# Mutating a three-helix minibinder against aspartyl-tRNA amidotransferase

The target is a bacterial aspartyl-tRNA amidotransferase, possibly a single domain of it.

Target sequence: MNISKDISSEIVESMKKKEDFKLSTLRLLKSALKNAEIDAKRELTEEEELSIIEKQAKQRREAAGQYKSAGRNDLAEKEEKELEIMEKYLPEKMSLEEVKKIVLKLKEETGATGEADFGKLMGKAMLELKGKADGGIVGSVVKEVLSDK

Starting minibinder, the first template: SEFEKIKRELARELKKVFREAEKKKLDLDEVLDASEKVFKKVQKKHPKELNPELKDELKDFRRNLVYKFLIKMMQ

Every structure and every effect described here is computed; nothing has been tested at the bench.

## Tyr67Ala

The first variant, Tyr67Ala, is expected to be a weaker binder than the starting design, so the template stays as it is. Tyr67 sits on the binder's third helix, where its ring rests against Val12 and Lys16 of the target. With alanine there, the model no longer places the complex reliably, so no new contacts can be read. The likely reason is size: a lone methyl group cannot cover the surface that a tyrosine ring covers.

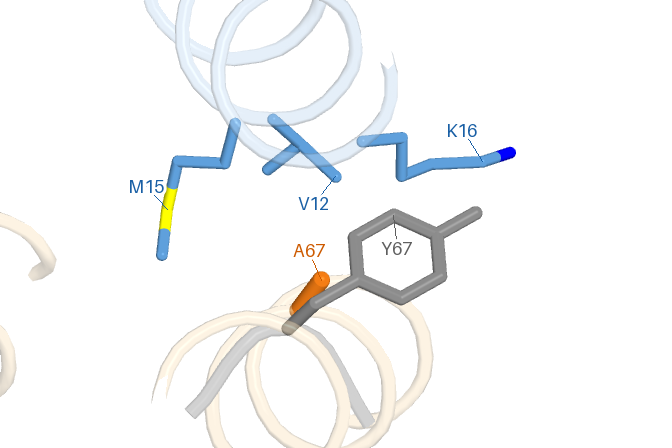
Tyr67Ala in close-up, with the old side chain in gray, the new one in orange and target residues Val12, Met15 and Lys16 in blue. Only one of the repeated predictions is pictured each time, with dashes for its possible hydrogen bonds; the text goes by what most predictions agree on, which may be fewer bonds.

## Leu28Gln

Leu28Gln comes out far behind the template in the prediction and is dropped. Leu28 lies on the binder's second helix and packs against Ser8 and Ile11 of the target. Glutamine is similar in length but polar, and the model finds no dependable arrangement for the variant. A plausible reading is that the neighborhood of Ile11 wants a greasy partner, and that an amide is a poor substitute for one.

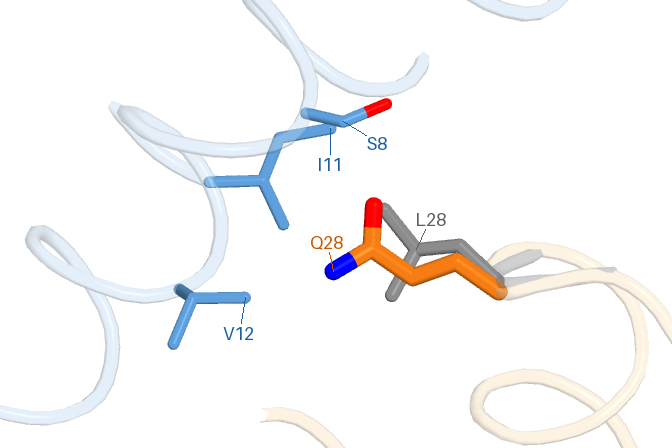
Leu28Gln, with the variant laid onto the template's pose, near target residues Ser8, Ile11 and Val12.

## Leu28Lys + Leu32Glu + Asp60Met

This triple variant, Leu28Lys + Leu32Glu + Asp60Met, has a strongly negative predicted effect, and the template is unchanged. In the template, Leu28 covers Ser8 and Ile11, Leu32 on the same helix packs on Met15 and Arg27, and Asp60 on the third helix forms a salt bridge with the target's Lys18. The variant puts charges at two greasy positions and removes the charge from an acidic one. The predicted complex loses its definition altogether. Swapping the chemistry at all three sites probably hurts, but the result cannot say which mutation costs most.

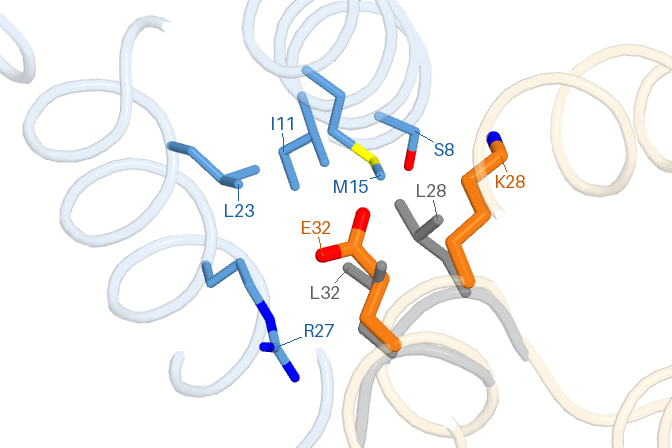
Leu28Lys and Leu32Glu, with the variant laid onto the template's pose, near target residues Ser8, Ile11, Met15, Leu23 and Arg27.

## Ile71Glu

Ile71Glu is expected to be a stronger binder than the starting design, and it becomes the new template. Residue 71 is on the third helix, and both the old isoleucine and the new glutamate pack against the target's Val12. The neighbors shift a little: Tyr67 now touches Met15 instead of Val12 while keeping Lys16, and Leu70 keeps Val12 but lets go of Met15. None of this clearly accounts for the gain. What it does show is that this position tolerates a charged side chain, so it need not be treated as buried core.

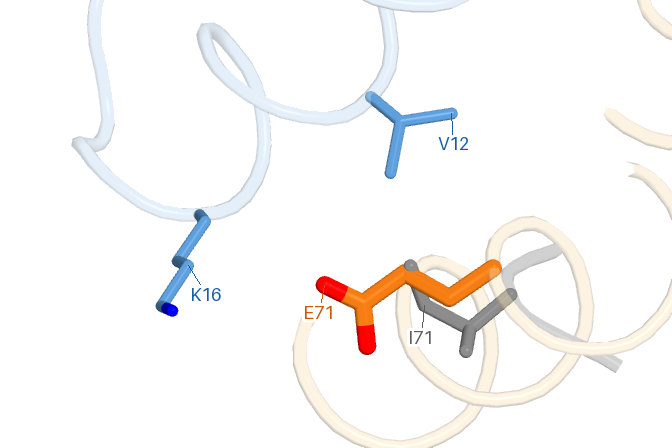
Ile71Glu in close-up, near target residues Val12 and Lys16.

## Arg63Phe

Arg63Phe ranks far worse than the template in the prediction, and the mutation is not kept. Arg63, on the third helix, packs on the target's Met15 and Lys18, and its side chain hydrogen-bonds to the backbone of Met15. It does this despite sitting close to Lys18, which carries the same charge. In the variant, the binder is modelled in a different pose, with Phe63 against Ser31. Phenylalanine cannot make the arginine's hydrogen bond, which may contribute, but the contacts alone don't explain why the whole pose moves.

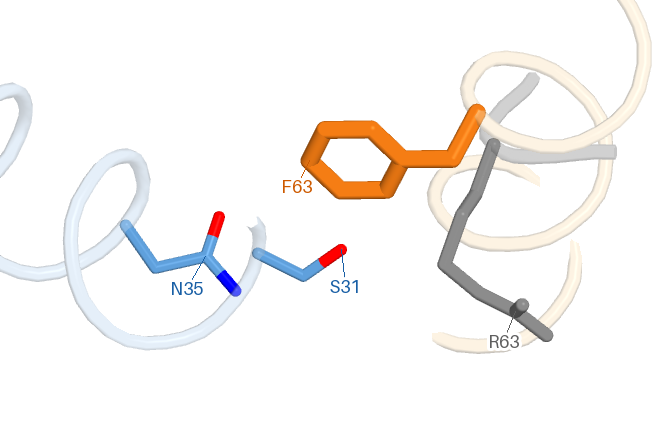
Arg63Phe, with the old binder laid onto the new pose, near target residues Ser31 and Asn35.

## Asp60Ser

For Asp60Ser, predicted affinity is lower than for the template, which therefore carries on unchanged. Asp60 holds a salt bridge with the target's Lys18. Serine is shorter and uncharged, and it makes only marginal contact with that lysine. The loss of a negative charge facing a positive one is the simplest explanation, and here a single mutation isolates it.

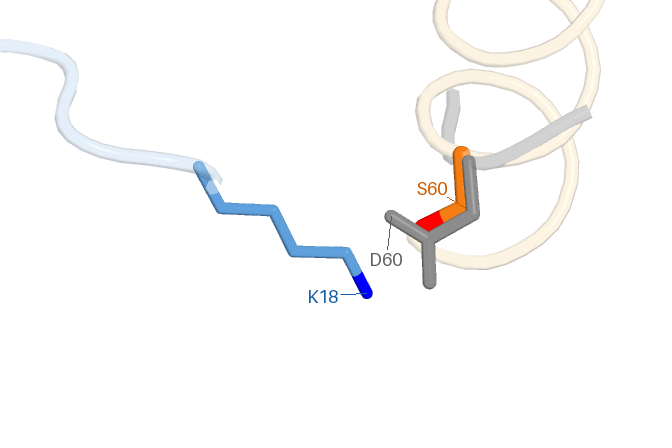
Asp60Ser in close-up, near target residue Lys18.

## Asp27Ser + Leu28His + Leu32Tyr

The combination Asp27Ser + Leu28His + Leu32Tyr is predicted to be a much weaker binder, so none of it is carried forward. Asp27 sits in the loop just before the second helix and pairs with the target's Lys34 through a salt bridge. Leu28 packs on Ser8 and Ile11, and Leu32 on Met15 and Arg27. The variant gives up the acid and replaces both leucines with ring-bearing side chains of different shape and polarity. No trustworthy pose results. The three changes arrive together, so the blame cannot be divided among them.

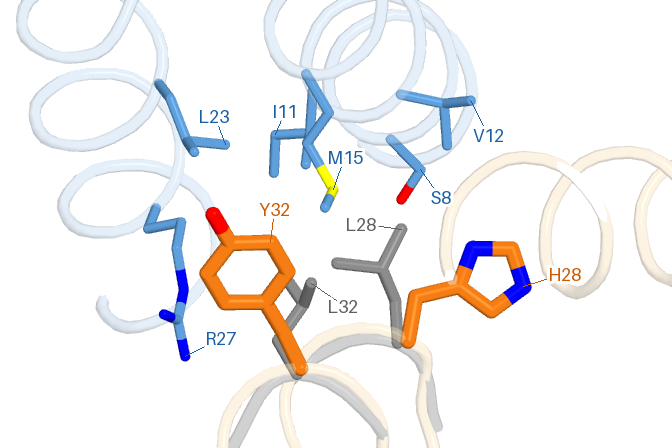
Leu32Tyr and Leu28His, with the variant laid onto the template's pose, near target residues Ser8, Ile11, Val12, Met15, Leu23 and Arg27.

## Arg63Tyr + Leu70Ile + Glu71Lys

Arg63Tyr + Leu70Ile + Glu71Lys falls far behind the template in the prediction, and the template stands. Before the change, Arg63 packs on Met15 and Lys18 and hydrogen-bonds to the backbone of Met15, while Leu70 and Glu71 both pack on Val12. Afterward, the model offers no interface worth interpreting. Leu70Ile is a mild swap between greasy side chains, whereas the other two mutations change charge, so they are the more obvious suspects. That remains a guess, since the variant doesn't separate them.

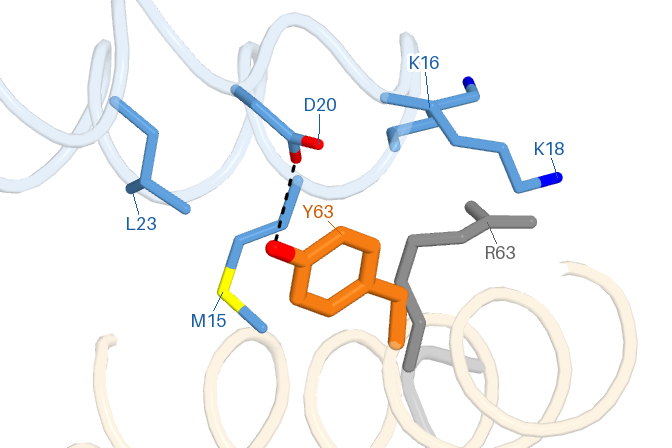
Arg63Tyr in close-up, near target residues Met15, Lys16, Lys18, Asp20 and Leu23.

## Glu30Arg + Lys59Glu + Tyr67His

Glu30Arg + Lys59Glu + Tyr67His has a large negative predicted effect, and the template is retained. Glu30, on the second helix, makes slight contact with the target's Lys34, and Lys59, on the third, makes similarly slight contact with Asp20. Tyr67 packs on Met15 and Lys16. The first two mutations turn opposite charges into like ones, arginine toward lysine and glutamate toward aspartate, and repulsion is a reasonable suspicion. The third trades tyrosine for a smaller, more polar ring. The predicted pose is unreliable, and the individual costs stay unknown.

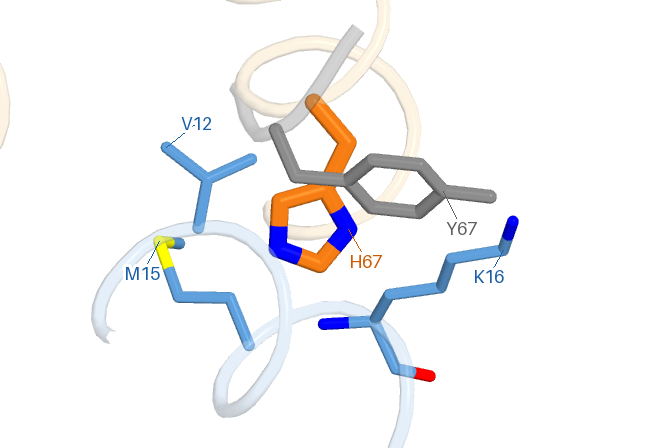
Tyr67His, with the variant laid onto the template's pose, near target residues Val12, Met15 and Lys16.

## Leu70Trp

Leu70Trp is expected to be a much weaker binder than the template and goes no further. Leu70 packs on the target's Val12 from the third helix. The tryptophan instead lies against Met15, in a complex whose overall pose has changed. Tryptophan is greasy too, so polarity is not the obvious problem; its bulk probably doesn't fit in the space that leucine occupies.

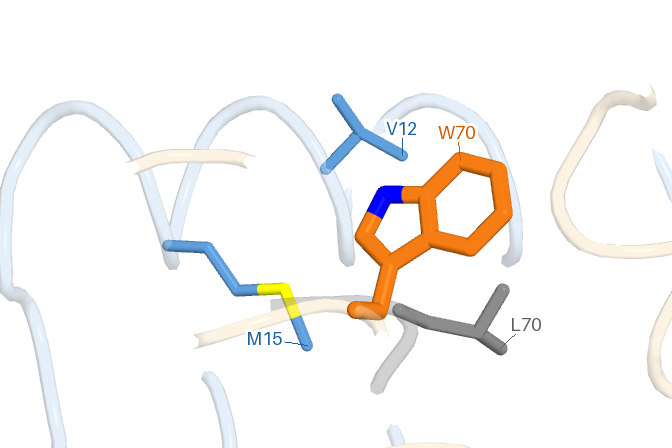
Leu70Trp, with the old binder laid onto the new pose, near target residues Val12 and Met15.

## Tyr67Arg

Tyr67Arg ranks far worse in the prediction, leaving the template as it was. Tyr67 packs on Met15 and Lys16 of the target. Arginine is long enough to reach across a similar area, but it brings a positive charge toward a lysine and lacks the aromatic ring. The model returns no settled complex. Like charges near Lys16 are a likely part of the trouble.

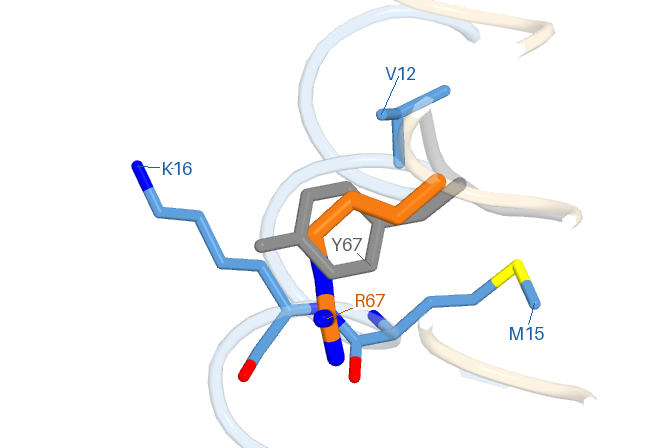
Tyr67Arg, with the variant laid onto the template's pose, near target residues Val12, Met15 and Lys16.

## Leu32Gln

Leu32Gln comes out behind the template in the prediction, so leucine stays at this position. Leu32 packs on both Met15 and Arg27 of the target. Glutamine keeps the contact with Arg27 but loses the one with Met15. That split makes chemical sense: a polar side chain can still lie along an arginine, but it is a poorer match for the greasy methionine.

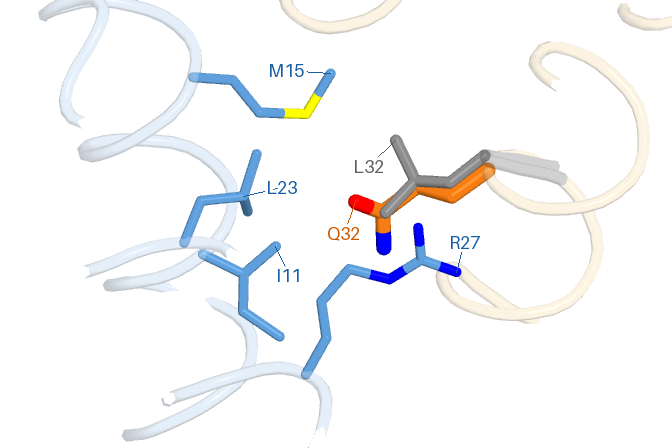
Leu32Gln in close-up, near target residues Ile11, Met15, Leu23 and Arg27.

## Asp29Ile

Predicted affinity is higher with Asp29Ile, and this variant becomes the template. Residue 29 is on the second helix. In the design being modified, Asp29 has only marginal contact with the target's Arg27 and Lys30, even though both carry the opposite charge. Isoleucine packs on Lys30, and nearby Asp27 now packs on Lys34 as well. The gain probably comes from a greasy side chain lying against the carbon chain of a lysine, which here seems worth more than an acid that isn't firmly engaged.

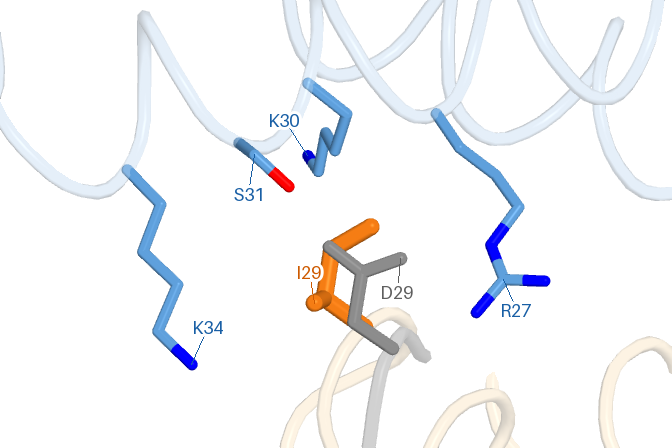
Asp29Ile in close-up, near target residues Arg27, Lys30, Ser31 and Lys34.

## Arg63Phe, on the Asp29Ile template

Tried again on the newer template, Arg63Phe is predicted to bind about as well as its parent, and it is not adopted. Here Arg63 packs on Met15 and Lys18 and forms a salt bridge with Asp20. Phe63 keeps the packing on Met15 and Lys18 and adds Asp20 and Leu23, but the salt bridge goes. Around it, Lys59 packs on Asp20, Asn64 hydrogen-bonds to Lys18, and Asp60 packs on Lys18 instead of forming its salt bridge. Gains and losses seem to cancel. The contacts don't tell us why the same mutation is so much more damaging on the earlier template.

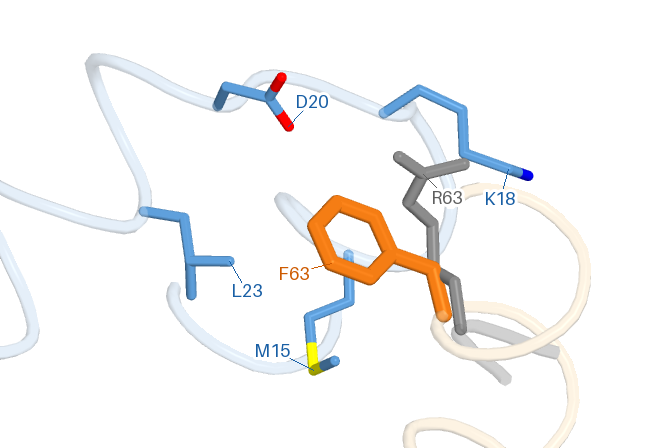
Arg63Phe in close-up, near target residues Met15, Lys18, Asp20 and Leu23.

## Lys25Arg + Leu28Ile + Ile29Leu

Lys25Arg + Leu28Ile + Ile29Leu is expected to be a stronger binder, and all three mutations pass into the new template. Residue 25 is in the loop and has no steady contact with the target before or after. Ile28 packs on Ser8 and Ile11 just as Leu28 did. The visible difference is at residue 29, where isoleucine touches only Lys30 but leucine spreads over Arg27, Lys30, Ser31 and Lys34. That broader coverage is a tempting explanation, though the variant doesn't isolate it from the other two changes.

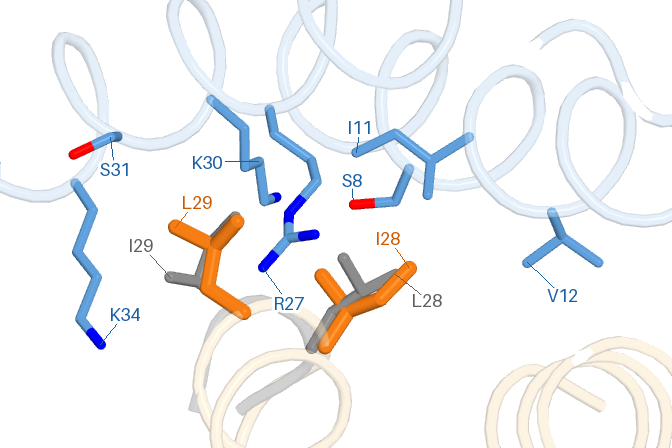
Ile29Leu and Leu28Ile in close-up, near target residues Ser8, Ile11, Val12, Arg27, Lys30, Ser31 and Lys34.

## Asp27Ala

With Asp27Ala, the predicted effect is negative, and the template keeps its aspartate. Asp27 both packs on the target's Lys34 and forms a salt bridge with it. Alanine leaves just a glancing contact, and Leu29 loses its own packing on Lys34 too. Removing the negative charge opposite a lysine is the likeliest cause.

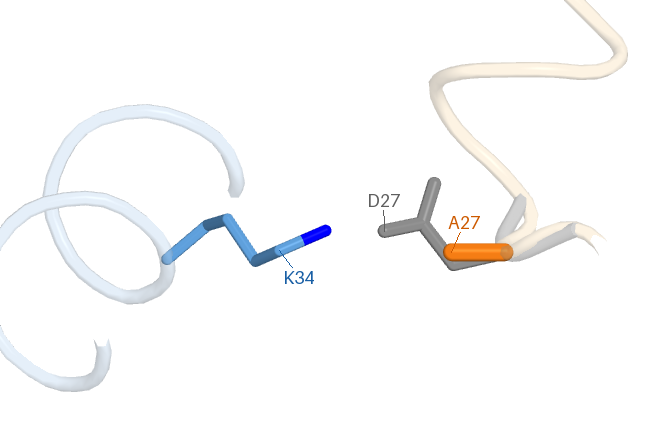
Asp27Ala in close-up, near target residue Lys34.

## Glu30Ile + Glu36Asp + Asp60Gln

Glu30Ile + Glu36Asp + Asp60Gln ranks worse than the template in the prediction and is set aside. Residue 30 goes from slight contact with Lys34 to none that lasts. Asp36 preserves the salt bridge that Glu36 makes with the target's Arg27. Gln60 still packs on Lys18 but cannot form the salt bridge Asp60 had. Elsewhere, Leu29 loses Lys34, and Arg63 trades its salt bridge with Asp20 for hydrogen bonds to the backbone of Met15 and Lys16. The lost charge at residue 60 is a reasonable suspect, but the mutations come as a set.

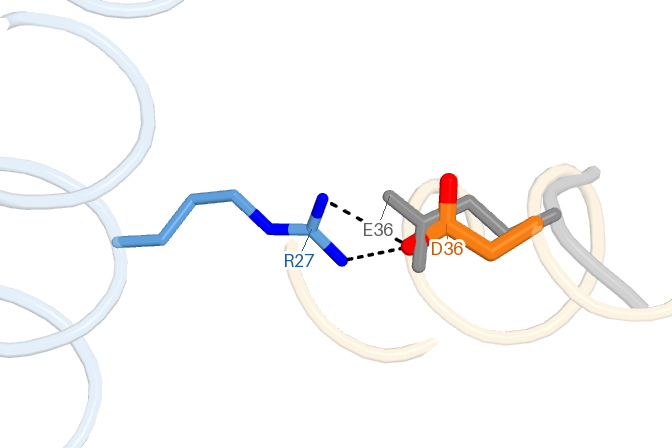
Glu36Asp in close-up, near target residue Arg27.

## The best design

The best design overall is the Lys25Arg + Leu28Ile + Ile29Leu variant. Relative to the starting sequence it carries Lys25Arg, Leu28Ile, Asp29Leu and Ile71Glu, and it is predicted to be a far stronger binder than that start.

Best design: SEFEKIKRELARELKKVFREAEKKRLDILEVLDASEKVFKKVQKKHPKELNPELKDELKDFRRNLVYKFLEKMMQ

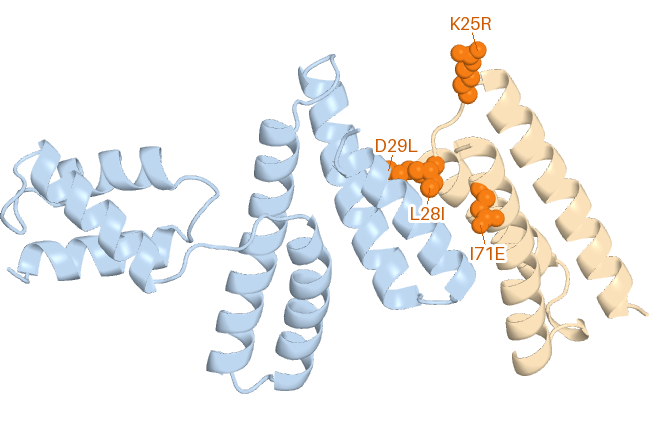
The whole final complex, with the target in pale blue, the binder in pale orange and the side chains that differ from the start as orange spheres.

## What this target wants from a binder

The target offers a greasy strip, chiefly Ile11, Val12 and Met15, bordered by many positive charges. The predictions favor a binder that matches both.

Along the strip, they favor greasy side chains at 28 and 32 on the second helix and at 70 on the third. At 28, leucine and isoleucine both appear in good designs, while glutamine alone does badly. At 32, leucine is preferred to glutamine. At 70, leucine is preferred to the bulkier tryptophan; isoleucine appears only within a losing combination, so it remains open. Val66 and Met74 also pack here in the best design but are never varied. Position 67 favors tyrosine, with alanine and arginine both predicted to be worse.

Around the strip, the predictions favor acids facing the target's basic residues: Asp27 toward Lys34 and Asp60 toward Lys18, each supported by a single mutation. Asp33 and Glu36 form salt bridges with Arg27, but their value isn't tested in isolation. Lys59 pairs with the target's Asp20, and reversing its charge is seen only in a failed combination.

An acid is not automatically best beside a basic residue, however. At 29, isoleucine is predicted to beat aspartate, and leucine belongs to a further improvement. Position 71 favors glutamate over isoleucine for reasons the contacts don't reveal. Position 63 is the least certain, since phenylalanine is harmful on one template and neutral on another.

What the predictions advise against, then, is polar or charged side chains at 28 and 32, loss of the ring at 67, excess bulk at 70, and neutral replacements for the acids at 27 and 60.